Substitutions in a minibinder directed at Endonuclease III

The site addressed on the DNA repair enzyme Endonuclease III is rich in arginine and lysine, with exposed backbone and a few aromatic and aliphatic side chains among them. A binder must accommodate this positive charge and compensate for the water it displaces from polar groups. The binder here is a helical miniprotein of 63 residues. All structures and binding effects described below are computed, not measured.

Target sequence: MDLDQRIDLVMESLMQKYDLRVFEGGDPYRVLIRTILSQRTRDENTDRASAQLFSQYHTMTEIAGADPARLEPLIRPAGFYRVKAQRIVEVSKKLLDEFKGQVPDDIKNLLKLPGVGRKTANCVLVYGFQKPAIPVDVHVHRISNRLGLVKTKTPEETEVELEKIVPKEYWIELNDLMVQFGQTICRPQSPRHEECPLQDICDYYQTMKNYDLKDE

Starting binder sequence: HMSLADRFRRIFRRLFDNGSRSSIEALLDYIIYDVDPDFDLDEFMDDLSPDMQREILKWIDDD

Predicted starting complex, target first:
């Protein structure tokens, strides 16, 4: 099976198993803030922090005018919540002052925002604007390597390599599907290989399966 | 009576002094993903040196 056929099989199999959420039309500003909160944070903690924040502060202007200390209790579930409270106020002020109150829809301008690296910027492009990009988080990085699609040590290398091999028509869906797959089946610990629709083409599983057979 | 935060800070300081970037990142990942979800990461960071805090902030921003 050539690489193009493998990529198609991976994407089509995941699309059969999971419903895409990326096209639900998220507000780019809320996507940006949620993604900053998600940095180095468990997914369930990000959900709690985001929900609590937006229950009390609804707009860019409200967050830009907030005292960071008042945001801290709301976003406390997110890791490093004190620095993130400062970041989301700073980002919101910069958007109002320098971007006419609009989230930029291009990578170069997104990277100018404080606390915004490539993964955060790509998340905003994909989830906020439905523009083709490949956000590489811990799930995409782990799964791409486990399947044998890439052989990389960093998420940045994984982004570069996936851009070379994945047809652009899949880019918008890729993170969404791999996050859901990584949360339910291809988990960091104890992946559910017996339920995995990709077990037959997964390098990690074939290697682990052969090792286990030898030990038995 | 060394707290869990103090134990992690001691290990972090040792790794930082040795310049082992990959070990620092492994420790931080362990603290975030394998320790009690209510562990106070901000308290952990507050008693680190400014240089160490800057390193963690870079690591956060790279995600």
């Amino acid at each position: 099976m050539d690489l193009d056929q493998r990529i198609d099989l991976v994407m089509e199999s995941l699309m059969q198993k999971y419903d895409l959420r990326v096209f639900e039309g998220g507000d780019p500003y809320r996507v940006l803030i949620r993604t900053i909160l998600s940095q180095r944070t468990r997914d369930e903690n990000t959900d709690r922090a985001s929900a609590q924040l937006f229950s009390q502060y609804h707009t860019m202007t409200e967050i830009a005018g907030a005292d960071p200390a008042r945001l801290e209790p709301l976003i406390r579930p997110a890791g490093f919540y004190r620095v993130k409270a400062q970041r989301i106020v700073e980002v919101s002020k910069k958007l109002l002052d320098e971007f006419k109150g609009q989230v930029p829809d291009d990578i170069k301008n997104l990277l100018k925002l404080p606390g915004v690296g490539r993964k955060t910027a790509n998340c905003v492009l994909v989830y906020g604007f439905q523009k083709p990009a490949i956000p590489v988080d811990v799930h995409v990085h782990r799964i791409s390597n486990r399947l044998g699609l890439v052989k990389t040590k960093t998420p940045e290398e994984t982004e570069v390599e996936l851009e070379k091999i994945v047809p652009k028509e899949y880019w918008i869906e890729l993170n969404d599907l791999m996050v859901q797959f990584g949360q339910t089946i291809c988990r960091p610990q104890s992946p559910r290989h017996e339920e995995c629709p990709l077990q037959d083409i997964c390098d990690y599983y074939q290697t682990m399966k052969n090792y286990d057979l030898k030990d038995e | 009576h060394m707290s869990l935060a103090d134990r992690f800070r001691r290990i972090f300081r040792r790794l930082f002094d040795n310049g082992s970037r990959s070990s620092i990142e492994a420790l931080l990942d362990y603290i975030i993903y394998d320790v009690d979800p209510d562990f106070d990461l901000d308290e952990f960071m507050d008693d680190l040196s400014p240089d160490m805090q800057r390193e963690i902030l870079k690591w956060i921003d790279d995600d």

In the starting model, binder helix 2 lies against target R40 and R42, helix 3 meets target F80 to R82, and helix 4 and the terminal residue extend from target F80 toward K119. Each mutant is made from, and compared with, the working design, meaning the best design up to that point.

Mutant 1. D40E and D42N alter two binder aspartates. D40 forms a salt bridge with target R76, while D42 rests against target F80, Y81 and R82 and hydrogen-bonds to their backbone. Carrying both substitutions, the binder is predicted to be greatly impaired in binding, and the starting design is kept. E40 preserves the bridge, but N42 retains only contact with Y81. The loss may reflect how well a carboxylate suits the backbone amides at the start of a target helix.

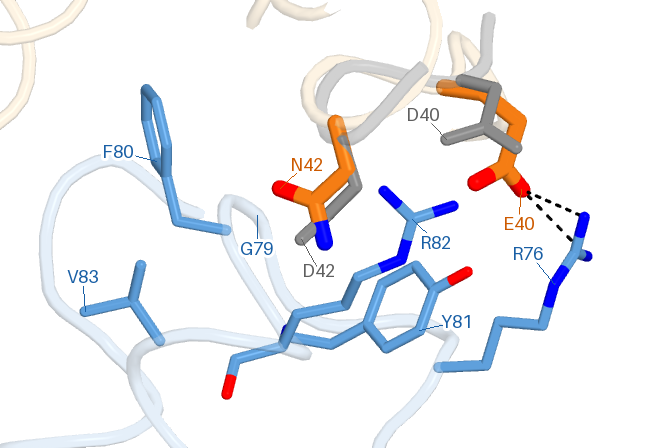
D42N and D40E near target R76 and G79 to V83, with old side chains gray, new ones orange and target residues blue. Here and below, any dashes link polar atoms that lie close in one sampled model; a bond that most other predictions lack is treated as absent in the text.

Mutant 2. D34E and A62 in place of D62 (D62A) change aspartates that only graze target R42 and R40, respectively. Following these substitutions, the complex shows improved predicted binding, and the mutant becomes the working design. E34 hydrogen-bonds to target Q189, A62 lies loosely near target G117, R118 and E156, and binder D38 gains a salt bridge to target R48. The longer reach of glutamate plausibly helps, although neither substitution is tested alone.

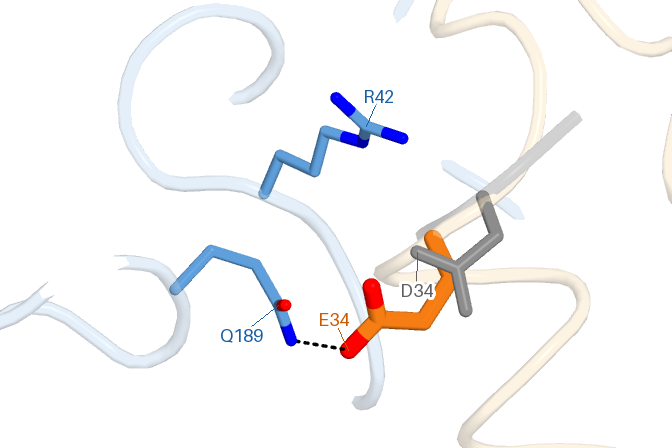
D34E with target R42 and Q189.

Mutant 3. R21K and M52Q affect positions without lasting target contact, and I60V shortens a helix 4 residue lying against target R40 and F80. For the bound complex, this variant is computed to be roughly affinity-neutral, and it is not adopted. V60 keeps both contacts, suggesting that the extra carbon of isoleucine contributes little.

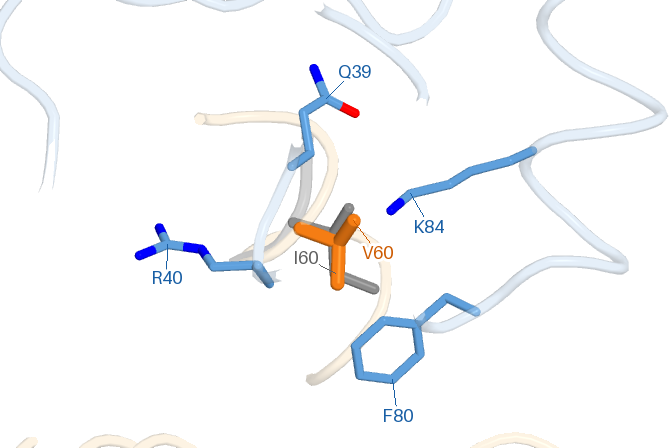
I60V with target Q39, R40, F80 and K84.

Mutant 4. I32R, E34Y and D63R are combined. I32 contacts target R40 and R42, E34 bonds to target Q189, and the terminal D63 pairs with target K119 while also meeting Q39, R40 and T120. When introduced into the binder, these substitutions are predicted to impair binding severely and are discarded. No reliable bound arrangement emerges, so new contacts cannot be assigned. Repulsion between the added arginines and the basic site is a plausible cause.

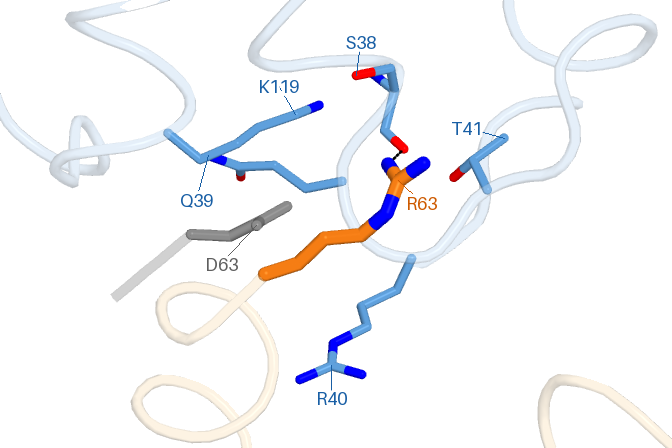
D63R with target S38 to T41 and K119.

Mutant 5. I32V and W59V shrink two side chains that lie against target R40; the W59 backbone also hydrogen-bonds to it. With both valines, the binder is expected to bind less well than the working design, which is retained. V32 keeps its contacts and adds target T41, whereas V59 scarcely reaches R40. The likelier cost is removal of the broad indole ring, a good surface for an arginine.

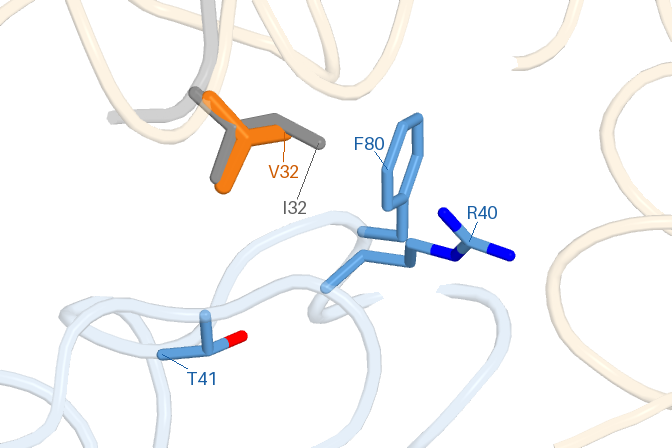
I32V with target R40, T41 and F80.

Mutant 6. D40S, L41I and D42N replace the partner of target R76, a leucine against target F80, and the aspartate bonded to the target backbone at F80 to R82. After these substitutions, the modelled complex shows greatly impaired binding, and none is kept. I41 still meets F80, S40 loses the bridge, and N42 shifts its bonds to the backbone of target R76, A78 and F80. Removing two negative charges beside target arginines probably contributes.

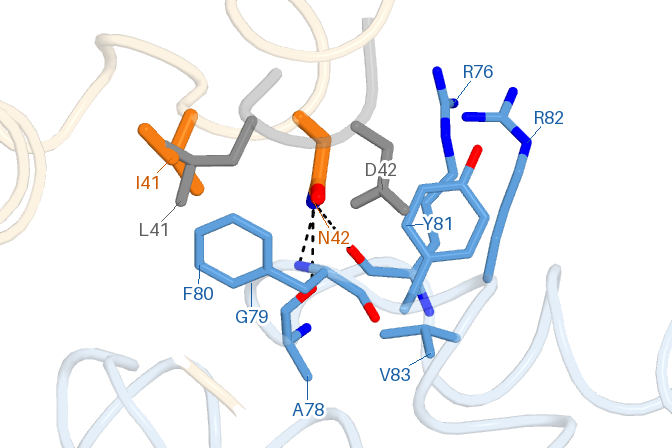
D42N and L41I with target R76 and A78 to V83.

Mutant 7. M45L changes a helix 3 residue touching target F80. It accompanies D61E, at an aspartate that pairs with target R87 and contacts G115 and G117. In the computed complex, this variant is affinity-reducing and is set aside. E61 preserves those interactions, but L45 only brushes target F80 and V83. Branched leucine may be unable to follow the path of methionine toward the ring.

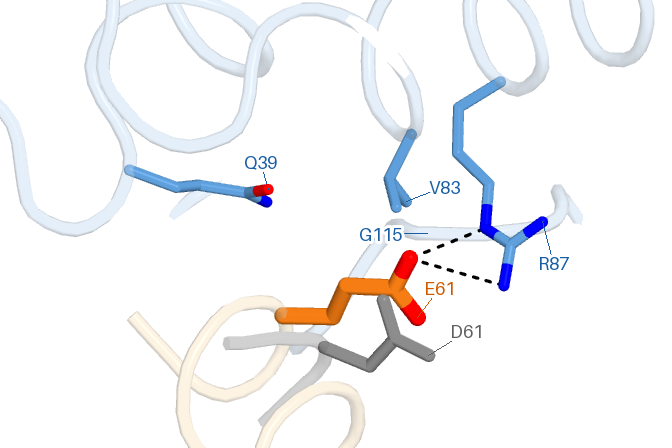
D61E with target Q39, V83, R87 and G115.

Mutant 8. D46Q and D61H replace the acids paired with target R82 and R87, respectively. Introduced together, they impair predicted binding and are not carried forward. Q46 makes only marginal contact with R82, and H61 keeps target G115 and G117 but loses R87. Binder D63 also loses its bridge to target K119. Largely neutral polar groups appear to be poor replacements for one or both charges.

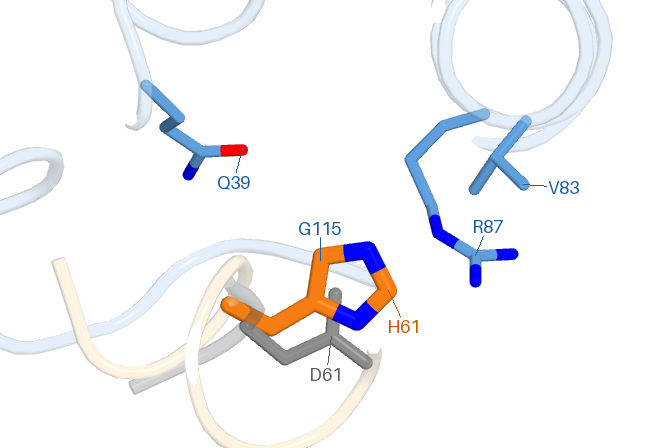
D61H with target Q39, V83, R87 and G115.

Mutant 9. L41M and W59A alter residues resting on target F80 and R40, respectively. Carrying this pair, the binder is impaired in modelled binding, so the working design stands. M41 still meets F80, and A59 keeps the backbone hydrogen bond to R40 but no longer lies against it. New salt bridges from binder E25 and D29 to R40 apparently do not compensate for the missing ring and a lost bridge to target K119.

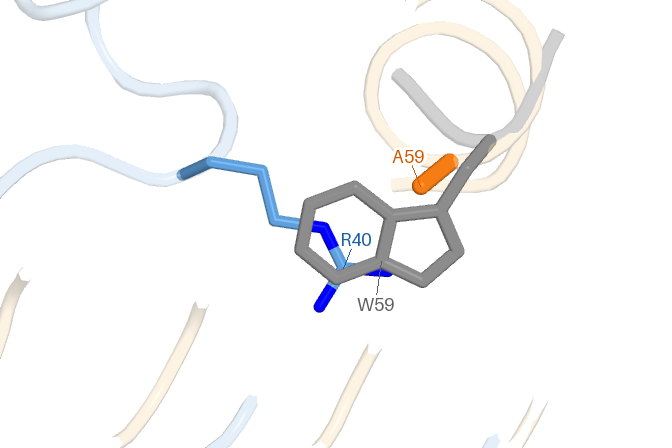
W59A with target R40.

Mutant 10. E34K and D63Y replace the hydrogen-bond partner of target Q189 and the salt-bridge partner of target K119. Following these substitutions, the complex is predicted to show much weaker binding, and both are dropped. K34 barely reaches Q189. Y63 remains against target Q39, R40 and K119, but without the bridge or the backbone hydrogen bonds. Both changes make the binder less negative, which probably suits this basic surface poorly.

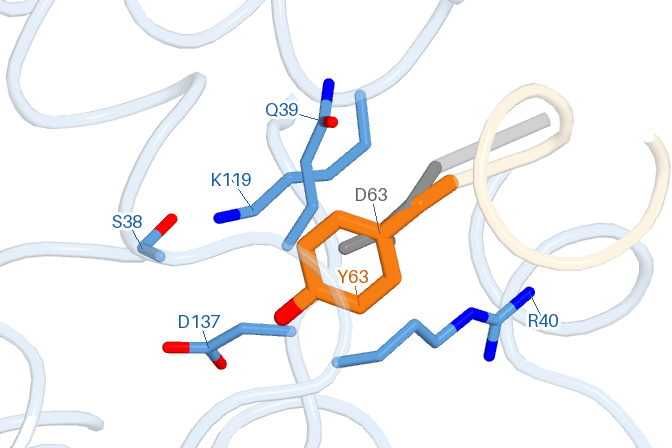
D63Y with target S38, Q39, R40, K119 and D137.

Mutant 11. Y33I, I60Y and D63Y are made together. Y33 contacts target R42 and V138, I60 contacts target R40 and F80, and D63 bonds to target K119 and T120. The variant is computed to be strongly affinity-reducing and is rejected. Y60 adds contacts with target Q39, V83 and K84, but I33 keeps only its backbone bond to R42, and Y63 touches only R40. The added surface seemingly cannot offset the losses at binder positions 33 and 63.

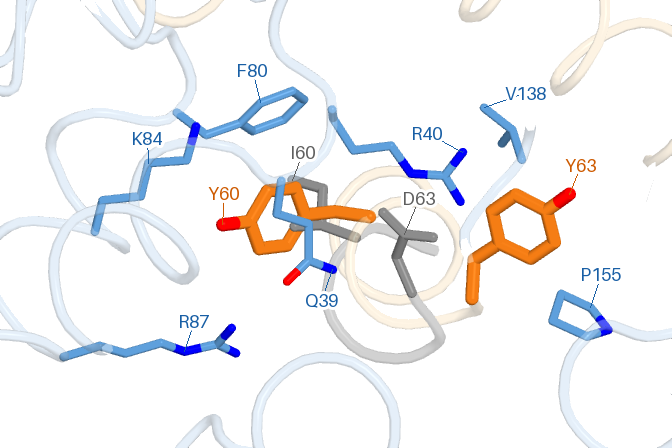
D63Y and I60Y near target Q39, R40, F80 and K84, with the old binder laid onto the new pose.

Mutant 12. D42Y and D63E change the aspartates that engage the target backbone at F80 to R82 and target K119, respectively. When placed in the binder, they are expected to impair binding and are not retained. Y42 bonds to the backbone of target F80, R82 and V83, while E63 forms its salt bridge with target R40 instead of K119. Either position may need the short reach of aspartate.

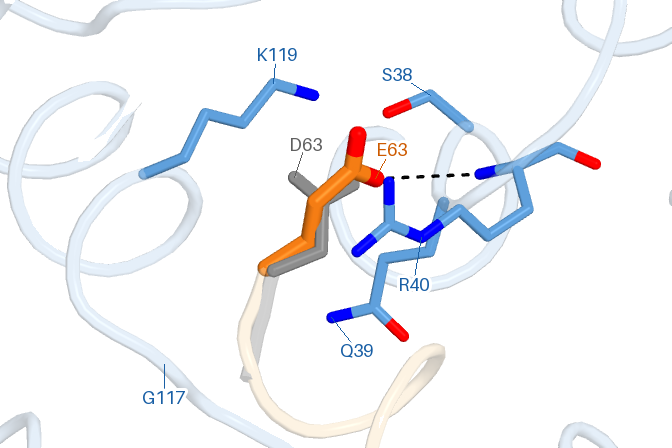
D63E with target S38, Q39, R40, G117 and K119.

Mutant 13. D42E lengthens the acid bonded to target F80 to R82, and A62L enlarges a residue loosely adjoining target G117, R118 and E156. With these substitutions, the binder is predicted to bind more weakly than the working design, which is kept. E42 gains a salt bridge to R82 but loses the F80 backbone bond, and L62 remains peripheral. Binder D38 and D40 lose their bridges, suggesting that the longer acid displaces the preceding loop.

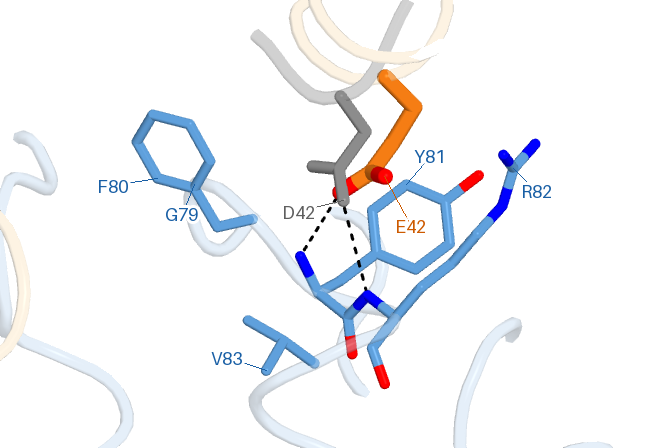
D42E with target G79 to V83.

Mutant 14. L41M, I60V and D61E alter two residues touching target F80 and the acid paired with target R87. Following these substitutions, the complex shows improved computed binding, and the mutant becomes the working design. All three keep their partners, E61 additionally lies along R87, and binder I32 regains contact with F80. A closer overall fit is plausible, but no single substitution can be credited. Each appeared earlier with different companions, which may have masked a benefit.

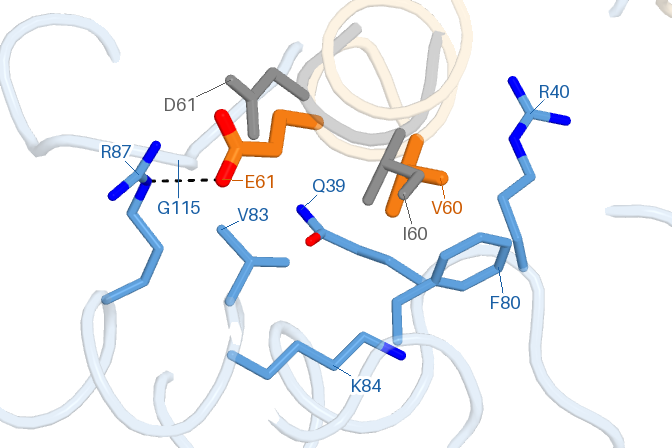
D61E and I60V near target R40, F80, R87 and G115.

Mutant 15. M52Q and K58A affect helix 4 positions with no persistent target contact, and W59V replaces the tryptophan on target R40. For the modelled complex, this variant is affinity-reducing and is not adopted. V59 hardly contacts R40 and lacks the backbone bond to it. As the other two positions remain out of contact, loss of tryptophan is the likeliest cause.

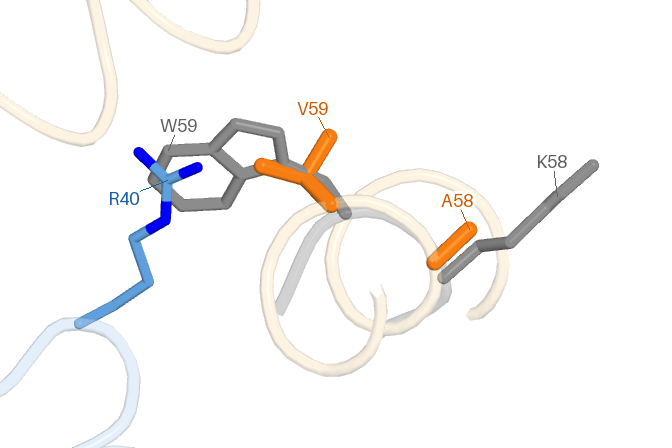
W59V and K58A with target R40.

Mutant 16. D42M replaces the aspartate bonded to target F80 to R82, and V60I restores isoleucine against target R40 and F80. Introduced into the binder, the pair weakens predicted binding and is discarded. I60 keeps the same partners, while M42 lies against target F80 to V83 without hydrogen bonds. Nonpolar contact probably cannot repay the cost of leaving backbone amides unsatisfied.

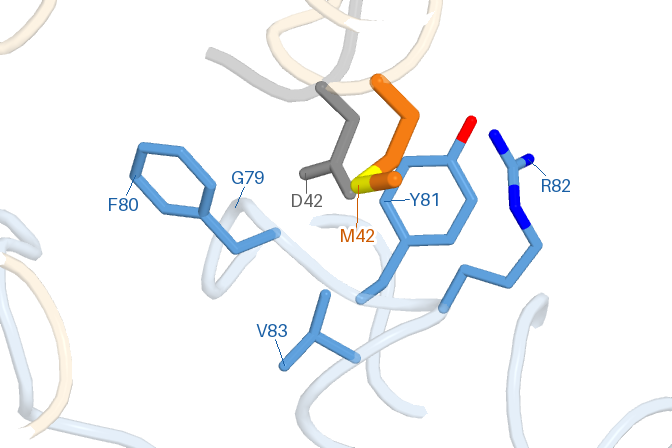
D42M with target G79 to V83.

Mutant 17. H1Q and S20D change loop residues lacking stable target contact, and W59V again replaces the ring against target R40. Carrying all three, the binder is impaired in computed binding, and the working design is unchanged. V59 only grazes R40, and binder D38 loses its bridge to target R48. The recurrence of this pattern with different companions points to W59V.

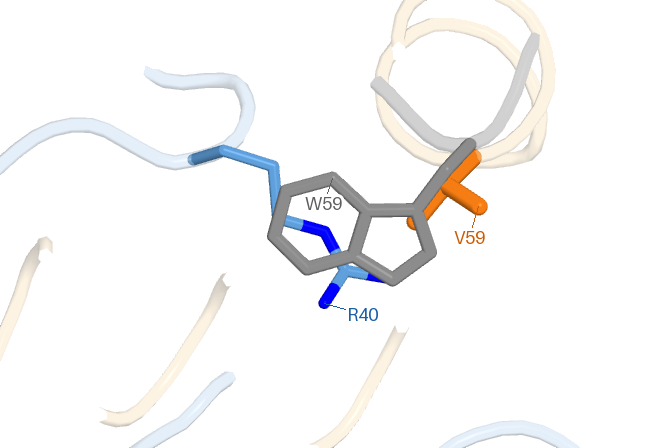
W59V with target R40.

Mutant 18. I32Q, Y33N and D36Y alter helix 2 and the following loop. I32 lies against target R40 and F80, Y33 against target R40, R42 and V138, and D36 only skirts R42. After these substitutions, the complex is predicted to show greatly impaired binding, and none is kept. Y36 gains a backbone bond to R42, but Q32 retains only R40 and N33 disengages. Loss of nonpolar surface probably loosens helix 2 from the target.

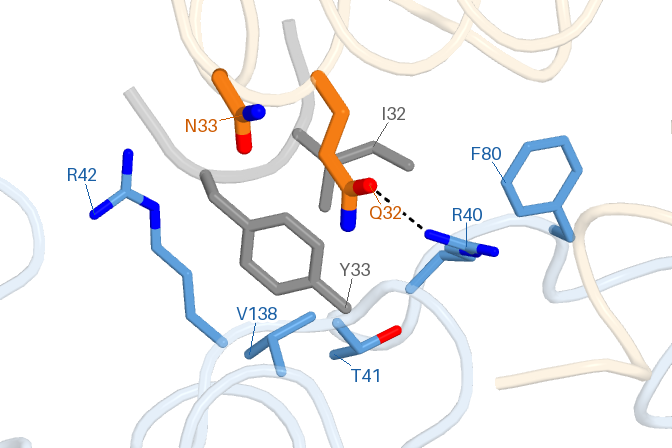
I32Q and Y33N with target R40, T41, R42, F80 and V138.

The best design overall is mutant 14, which carries D34E, L41M, I60V, D61E and D62A. Its predicted binding is far better than that of the starting design, and its interface is modelled with confidence.

Final binder sequence: HMSLADRFRRIFRRLFDNGSRSSIEALLDYIIYEVDPDFDMDEFMDDLSPDMQREILKWVEAD

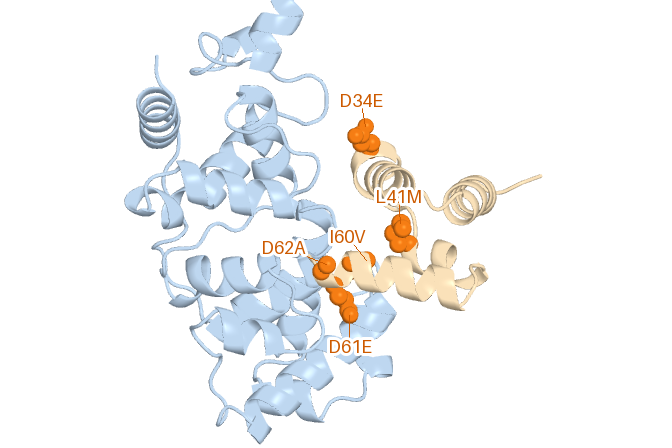
The final complex, with the target pale blue, the binder pale orange and side chains that differ from the start shown as orange spheres.

The predictions favor an acidic binder with a compact nonpolar patch. Binder I32, M41, M45, I56 and V60 gather around target F80, while the aromatic W59 and Y33 lie against target R40, with Y33 also covering R42. Aspartate is preferred at binder position 42, where it bonds to the target backbone at F80 to R82, and at position 63, where it pairs with target K119. Binder D38, D40, D46 and E61 meet target R48, R76, R82 and R87, respectively, and binder E34 reaches target Q189.

Because the substitutions come in groups, preferences at single positions remain inferences. Conservative changes are accommodated at binder positions 34, 41, 60 and 61, as is alanine at 62. The predictions argue against replacing D42 or D63, even with glutamate, and against shrinking W59, placing small polar residues at 32 and 33, or exchanging interface acids for neutral or basic side chains.